Reshaping a minibinder for dCMP deaminase

The target is dCMP deaminase from Hyphomicrobiales.

Target sequence: MTGRDRLPAAPSASRIEELMNRAQAAARLSPNRVRQVGAALAAVQGASVIARCNSFPKGVRDLPERHEGDGRFVWMEHAERNAILEAARQGIATEAGTLATTFFPCIDCARAIVQSGIAHLCTPAPDYEDAVWGDAFHRSRVILEEGGVAIHVVEGGKAVDTPA

Starting minibinder: MEHLRRRDEELMTEEDREELERAAAAYLERAERRGVTPFRPEPGEGPLFFFAKVIASPEGSRVLTSEEDALYVRIARRVDERAR

Predicted starting complex, target first:
């Protein structure tokens, strides 16, 4: 059993749109030269939305050489984990929360999303033909589904009735 | 990264830029009156990037009006479409 039938109520279409807008705004702030990704996390309790982009961790310097070659994979953290870990730093429970992302989660982030107890993921459909991430997206989807995360596919910032 | 940000700012029409600049001025005045720091534009920062910072921040967005939010969303979508 995947646990989907036992999830908290799905976010409304307008809530999904709001969170996607916050995630998109956060993505614009990313220093990543290749792909700017944003994530917005809404906890069940409280009014705050935590929005983060893929970026250097706090105190880790943004140096030119860290954008070269494999450097961005070494030095930069993903938007999803930044948002989840910020909630942890603020003492904000992530259980049953909703996460919106501007790019489908990688394997590492899929595991983090599951383990944080996030119940709803709002995200564009994965591009399985992506040269860098396509194969990983197949595995990310399996992790999310088996982990009981309901995936709400978005287009143009709005929920659509298209399977992931 | 500054080149991508400047490109995005330059993809706005003059009308959209002027409207967002007026909204930014109104936002800053309101935030100052309410004692909400820290959102001032950096030197040379365009209004699109400035509002992205405001919207992404819980503190900054607290004094953001729904009209300003909607304005940013419309303009940002047009910029993103042109950047494709």
């Amino acid at each position: 059993m995947t646990g989907r039938d036992r999830l908290p109520a799905a976010p409304s279409a307008s809530r999904i749109e709001e969170l996607m807008n916050r995630a998109q705004a956060a993505a614009r702030l990313s220093p990543n030269r290749v792909r700017q990704v944003g994530a917005a996390l809404a906890a069940v309790q409280g009014a705050s939305v935590i929005a983060r982009c893929n970026s250097f961790p706090k105190g880790v310097r943004d140096l030119p050489e860290r954008h070269e070659g494999d450097g961005r994979f070494v030095w930069m953290e993903h938007a999803e984990r930044n948002a989840i870990l910020e909630a942890a730093r603020q003492g904000i429970a992530t259980e049953a929360g909703t996460l919106a992302t501007t790019f489908f989660p990688c394997i590492d982030c899929a595991r983090a999303i599951v383990q944080s107890g996030i119940a709803h993921l709002c995200t564009p459909a994965p591009d399985y033909e992506d040269a860098v991430w396509g194969d990983a997206f197949h595995r990310s989807r399996v992790i999310l589904e088996e982990g009981g995360v309901a995936i709400h596919v978005v287009e143009g910032g709005k929920a659509v009735d298209t399977p992931a | 990264m500054e080149h991508l940000r400047r490109r995005d700012e330059e993809l706005m029409t003059e009308e959209d830029r002027e409207e967002l600049e007026r909204a930014a001025a109104a936002y800053l005045e309101r935030a100052e009156r309410r004692g909400v720091t820290p959102f001032r534009p950096e030197p040379g920062e365009g209004p699109l990037f400035f509002f992205a910072k405001v919207i992404a921040s819980p503190e900054g967005s607290r004094v953001l009006t729904s009209e300003e939010d909607a304005l940013y969303v419309r303009i940002a979508r047009r910029v993103d479409e042109r950047a494709r």

All structures and binding effects here are predicted from modelled interfaces, not measured.

Q: Ala76, in the binder's fifth helix, only grazes the target's Arg28. What does A76I do?

A: It ranks far lower, and the starting sequence remains the working design. No reliable bound arrangement emerges, so the reason is uncertain, but a branched side chain may not fit beside Arg28.

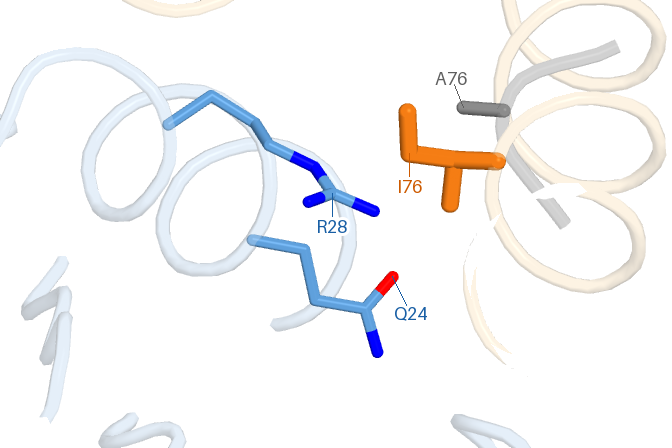
A76I near the target's Gln24 and Arg28, with the old side chain gray, the new one orange and target residues blue. Throughout, dashed lines are the polar contacts of just the one model drawn; the text counts only contacts that most of the models share.

Q: In the binder's first helix, Leu4 brushes the target's Arg33 and Gln36, while Phe51 in the third has no lasting target contact. How does L4Y+F51P fare?

A: The pair ranks lower. Tyr4 lies against the target's Arg28 and Gln36, but binder Tyr72 loses its hydrogen bond to Arg28, and binder Arg7 comes near that same positive charge. Proline may also strain the helix, so either replacement could be responsible.

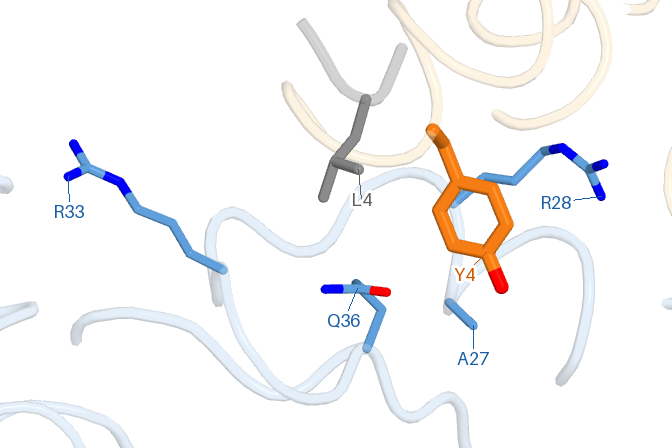
L4Y with the target's Arg28, Arg33 and Gln36.

Q: Binder Glu2 makes no consistent contact with the target. Does E2D matter?

A: The ranking is about the same, and Glu2 stays. Aspartate keeps the charge and also forms no lasting contact.

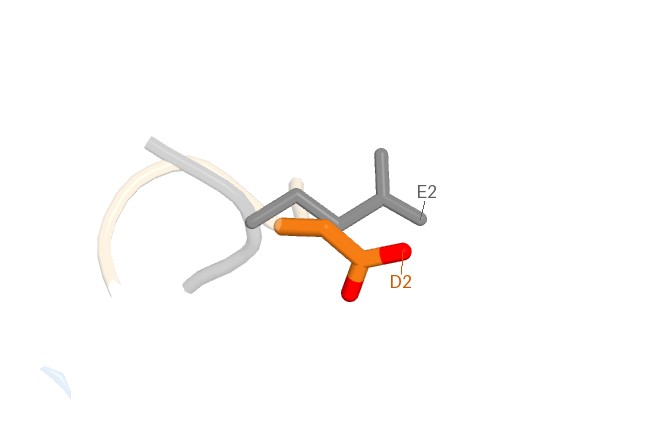
E2D, with no target residue close enough to draw.

Q: Binder Leu4 skims the target's Arg33 and Gln36, and Tyr72, in the fifth helix, hydrogen-bonds to the target's Arg28. What about L4I+Y72Q?

A: This is expected to reduce affinity. Ile4 rests on Gln36, but Gln72 hardly reaches the target's Ala25 and Arg28, and binder Arg7 again approaches Arg28. The missing hydrogen bond is a plausible cost, though the pairing prevents a firm assignment.

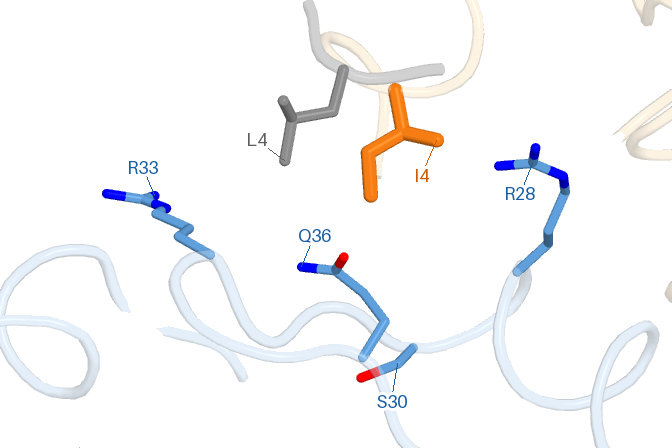
L4I with the target's Arg28, Arg33 and Gln36.

Q: Pro58, in the binder's fourth helix, lightly touches the target's Val49. What happens with P58E?

A: It ranks higher and becomes the working design. Glu58 forms a salt bridge with the target's Arg52, and binder Tyr72 settles against the target's Ala25. The likely benefit is a negative charge that reaches an arginine with which proline cannot pair.

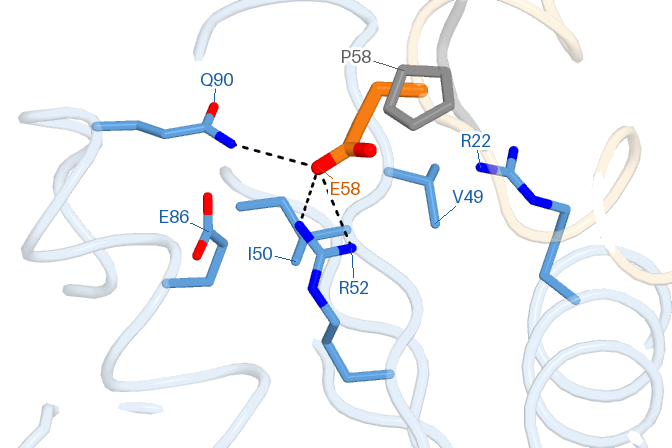
P58E with the target's Val49, Arg52 and Gln90.

Q: Leu48, in the binder's third helix, lies against the target's Arg28. How does L48F compare?

A: Predicted affinity falls. Phe48 still meets Arg28, but binder Ala52 and Tyr72 both leave the target's Ala25. The larger ring may prop the surfaces apart.

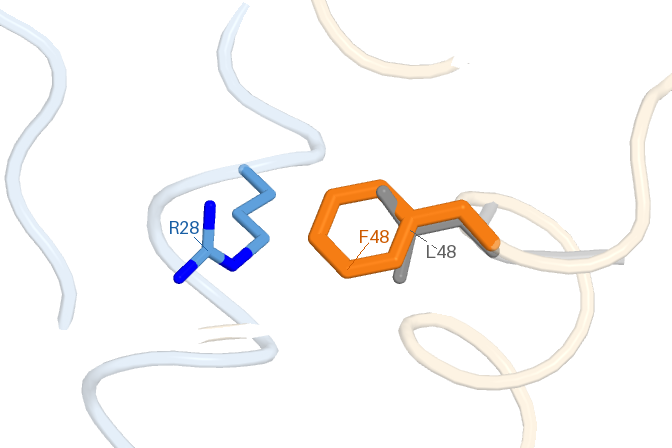
L48F beside the target's Arg28.

Q: Binder Arg40 sits in a loop with no regular target contact, and Glu58 pairs with the target's Arg52. What follows from R40K+E58S?

A: The design ranks lower. Lys40 makes no lasting contact either, while Ser58 hydrogen-bonds to the backbone of the target's Val49. That neutral bond is probably a poor substitute for the salt bridge, although an effect of R40K cannot be excluded.

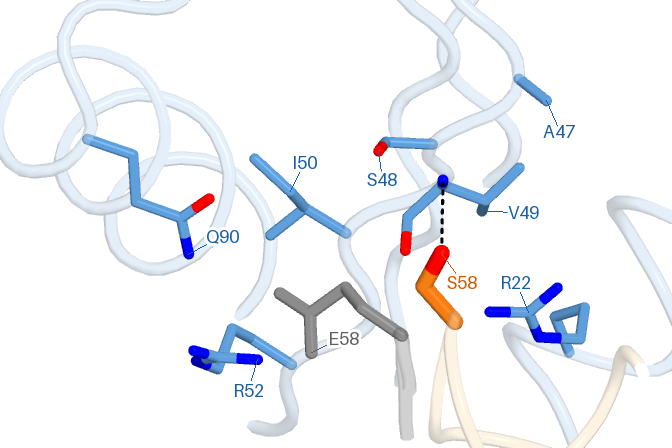
E58S with the target's Val49 and Arg52.

Q: Along the binder's third helix, Leu48 meets the target's Arg28 and Ala56 meets its Ala26. What does L48F+A56V bring?

A: A much lower ranking, so neither is kept. Val56 reaches the target's Ala26, Leu29 and Ala51, and Phe48 stays on Arg28. However, binder Ala52 shifts from Ala25 and Arg28 to Leu29, and binder Tyr72 loses its hydrogen bond. The drop exceeds that of L48F alone, perhaps because enlarging both positions changes how the helix sits.

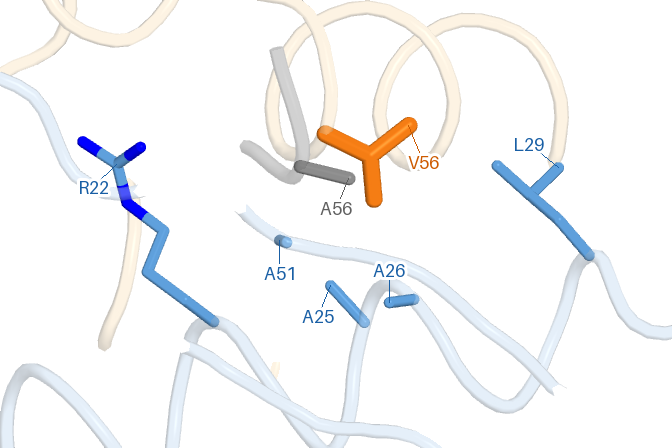
A56V with the target's Ala25, Ala26, Leu29 and Ala51.

Q: Val73, in the binder's fifth helix, rests on the target's Asn21. What is the effect of V73F?

A: The ranking is essentially unchanged, and valine stays. Phe73 also rests on Asn21, suggesting room for a ring but no reward for one. Binder Ala52 leaves the target's Ala25 here too, so that loss alone need not be costly.

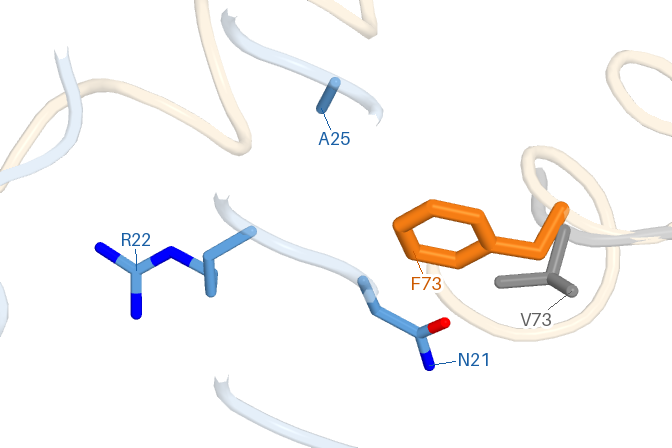
V73F with the target's Asn21, Arg22 and Ala25.

Q: Binder Asp8 and Asp80, from the first and fifth helices, each form a salt bridge with the target's Arg28. How does D8W+D80Q turn out?

A: It is expected to reduce affinity sharply, and the complex can no longer be modelled with confidence. Removing these negative charges probably deprives Arg28 of its partners, and tryptophan may add crowding. This trial cannot say which aspartate matters more.

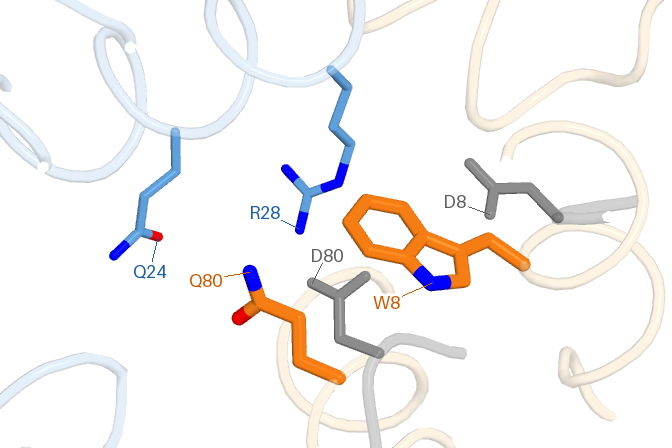
D8W+D80Q with the target's Gln24 and Arg28.

Q: Arg62, in the binder's fourth helix, has no stable contact with the target. Does R62Q change anything?

A: It ranks level with the working design and is not adopted. Gln62 just brushes the target's Ser48, apparently too lightly to matter.

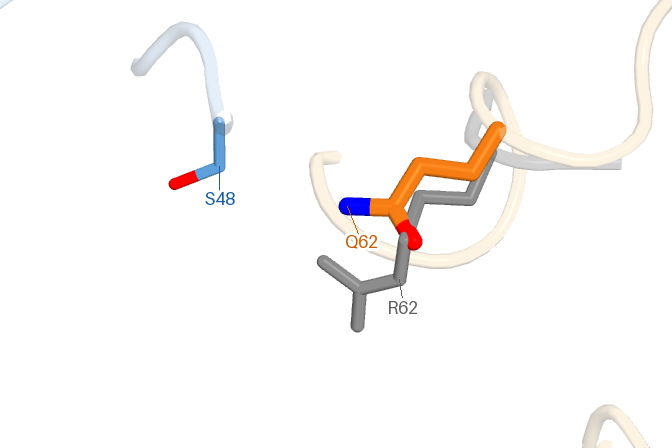
R62Q near the target's Ser48.

Q: Binder Glu58 pairs with the target's Arg52, and binder Val73 sits against its Asn21. Where does E58P+V73T land?

A: It ranks far lower. Pro58 only grazes the target's Ser48 and Val49, and Thr73 scarcely meets Asn21. Giving up the salt bridge likely explains part of the drop. Polar threonine may add to it, but it is not tested alone.

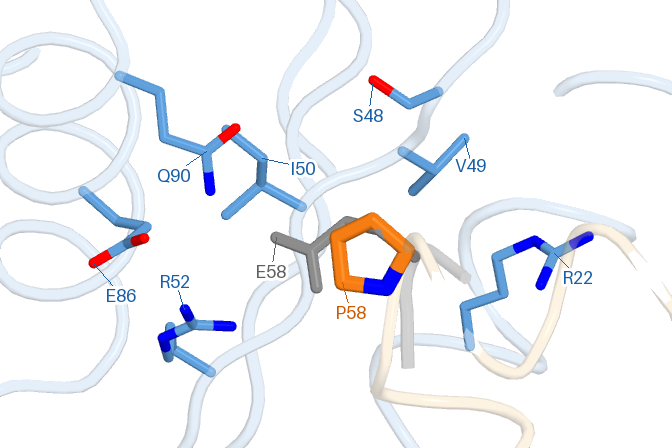
E58P with the target's Ser48, Val49 and Arg52.

Q: Lys53, in the binder's third helix, leans on the target's Leu29. What comes of K53M?

A: Predicted affinity holds about steady, and lysine is retained. Met53 leans on Leu29 too, which suggests that the long nonpolar stretch common to both side chains matters more than the charge.

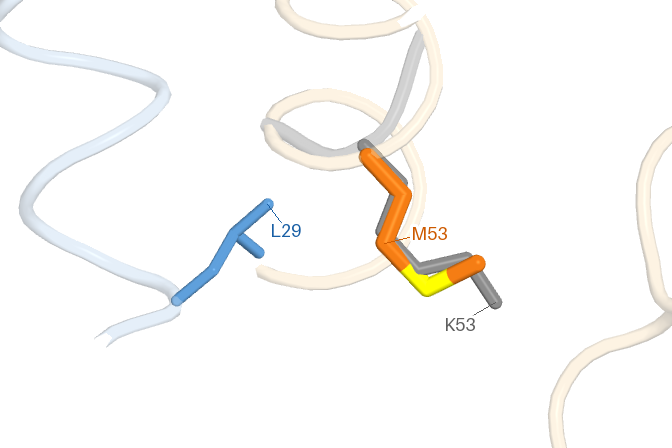
K53M beside the target's Leu29.

Q: Binder Val73 contacts the target's Asn21. How does V73L do?

A: The ranking barely moves, so the working design stands. Leu73 keeps the contact, and with valine, leucine and phenylalanine all comparable, this position seems to accept nonpolar side chains of varied size.

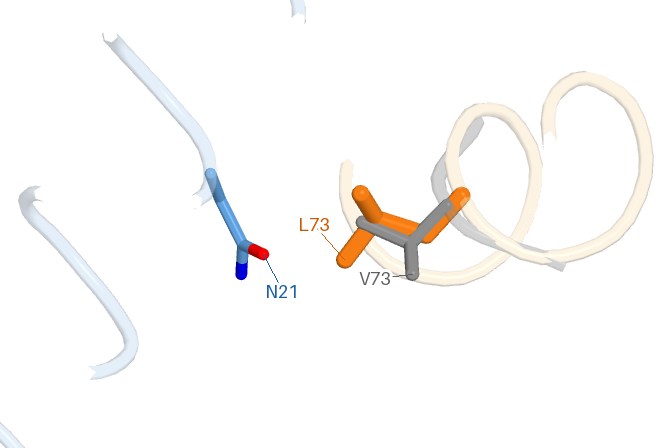
V73L beside the target's Asn21.

Q: Binder Glu58 bridges to the target's Arg52, while binder Tyr72 covers the target's Ala25 and hydrogen-bonds to its Arg28. What does E58L+Y72L do?

A: A large loss of affinity is predicted. Leu58 lies against the target's Gln90, Leu72 has no lasting contact, and binder Lys53 leaves the target's Leu29. Leucine can supply neither the salt bridge nor the hydrogen bond, so both replacements may contribute.

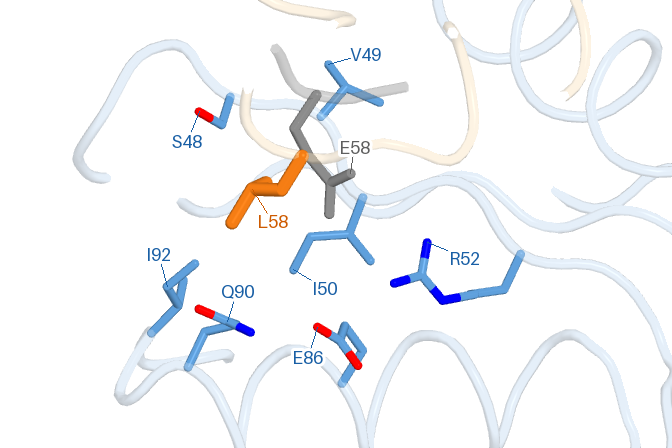
E58L with the target's Val49, Arg52 and Gln90.

Q: In the working design, Leu4 skims the target's Asn32 and Gln36, and Ala56 touches the target's Ala26. What about L4A+A56V?

A: The pair is expected to enhance affinity and becomes the working design. Ala4 makes no regular contact, while Val56 fits against the target's Ala25, Ala26, Leu29 and Ala51. Binder Arg5 gains a hydrogen bond to the backbone of Leu29, and binder Ala52 also reaches Leu29.

Valine plausibly fills this nonpolar patch better, and a smaller residue 4 may let the first helix settle. Neither replacement is tested alone, and the earlier result with L48F suggests that the value of Val56 depends on the rest of the interface.

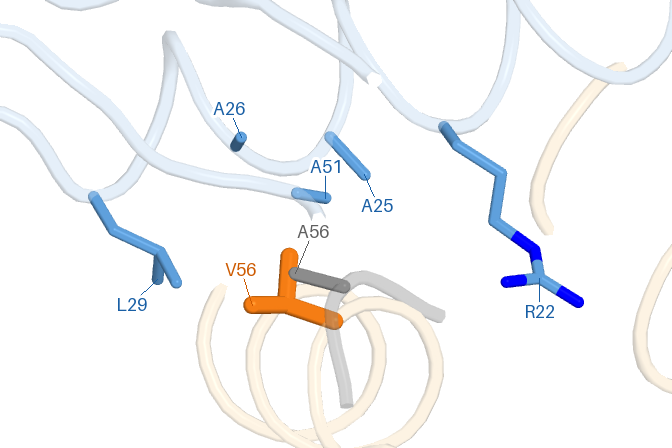
A56V with the target's Ala25, Ala26, Leu29 and Ala51.

Q: Binder Leu48 rests against the target's Arg28. What happens with L48G?

A: It ranks far lower and is dropped. Gly48 makes no lasting contact, binder Ala52 leaves the target's Ala25 and Arg28, and binder Arg5 loses its hydrogen bond. Glycine probably leaves a gap and may loosen the helix. Since phenylalanine also ranks lower, leucine seems close to the size this spot suits.

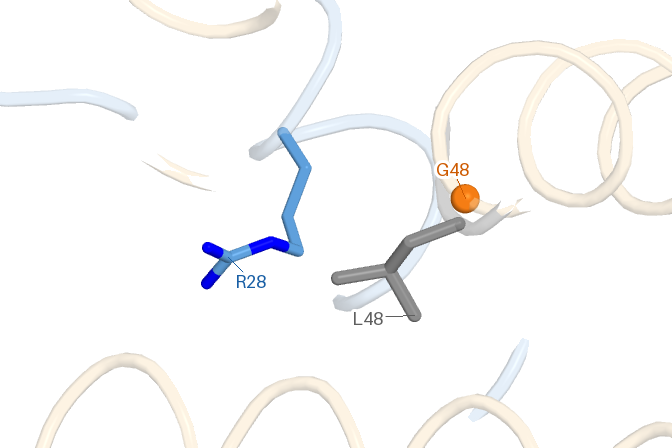
L48G beside the target's Arg28.

The best design overall carries L4A+A56V+P58E. It ranks far higher than the start, and its interface is predicted with confidence.

Final sequence: MEHARRRDEELMTEEDREELERAAAAYLERAERRGVTPFRPEPGEGPLFFFAKVIVSEEGSRVLTSEEDALYVRIARRVDERAR

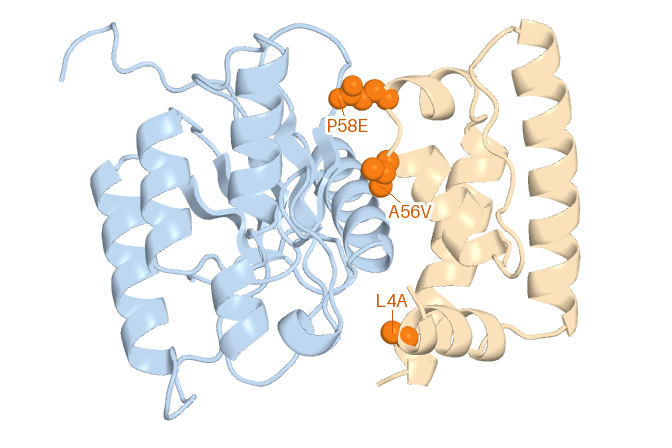
The final complex, with the target pale blue, the binder pale orange and side chains that differ from the start as orange spheres.

The predictions favor a binder that surrounds the target's Arg28, with negative charges from Asp8 and Asp80, a hydrogen bond from Tyr72 and a medium-sized nonpolar side chain from Leu48. They also favor close nonpolar packing over the target's Ala25, Ala26, Leu29 and Ala51, supplied by binder Phe49, Ala52, Lys53, Ile55 and Val56. Methionine serves equally at 53, and valine, leucine or phenylalanine at 73 can cover the target's Asn21.

Glutamate is the preferred residue tried at binder position 58, probably because it can reach the target's Arg52, though that salt bridge is not among the final model's steady contacts. Alanine at 4 is favored in combination with Val56.

The predictions argue against isoleucine at binder position 76, against glycine or phenylalanine at 48, and against combinations that strip Arg28 of its polar partners. Designs that bring the binder's positive Arg7 close to Arg28 also rank lower.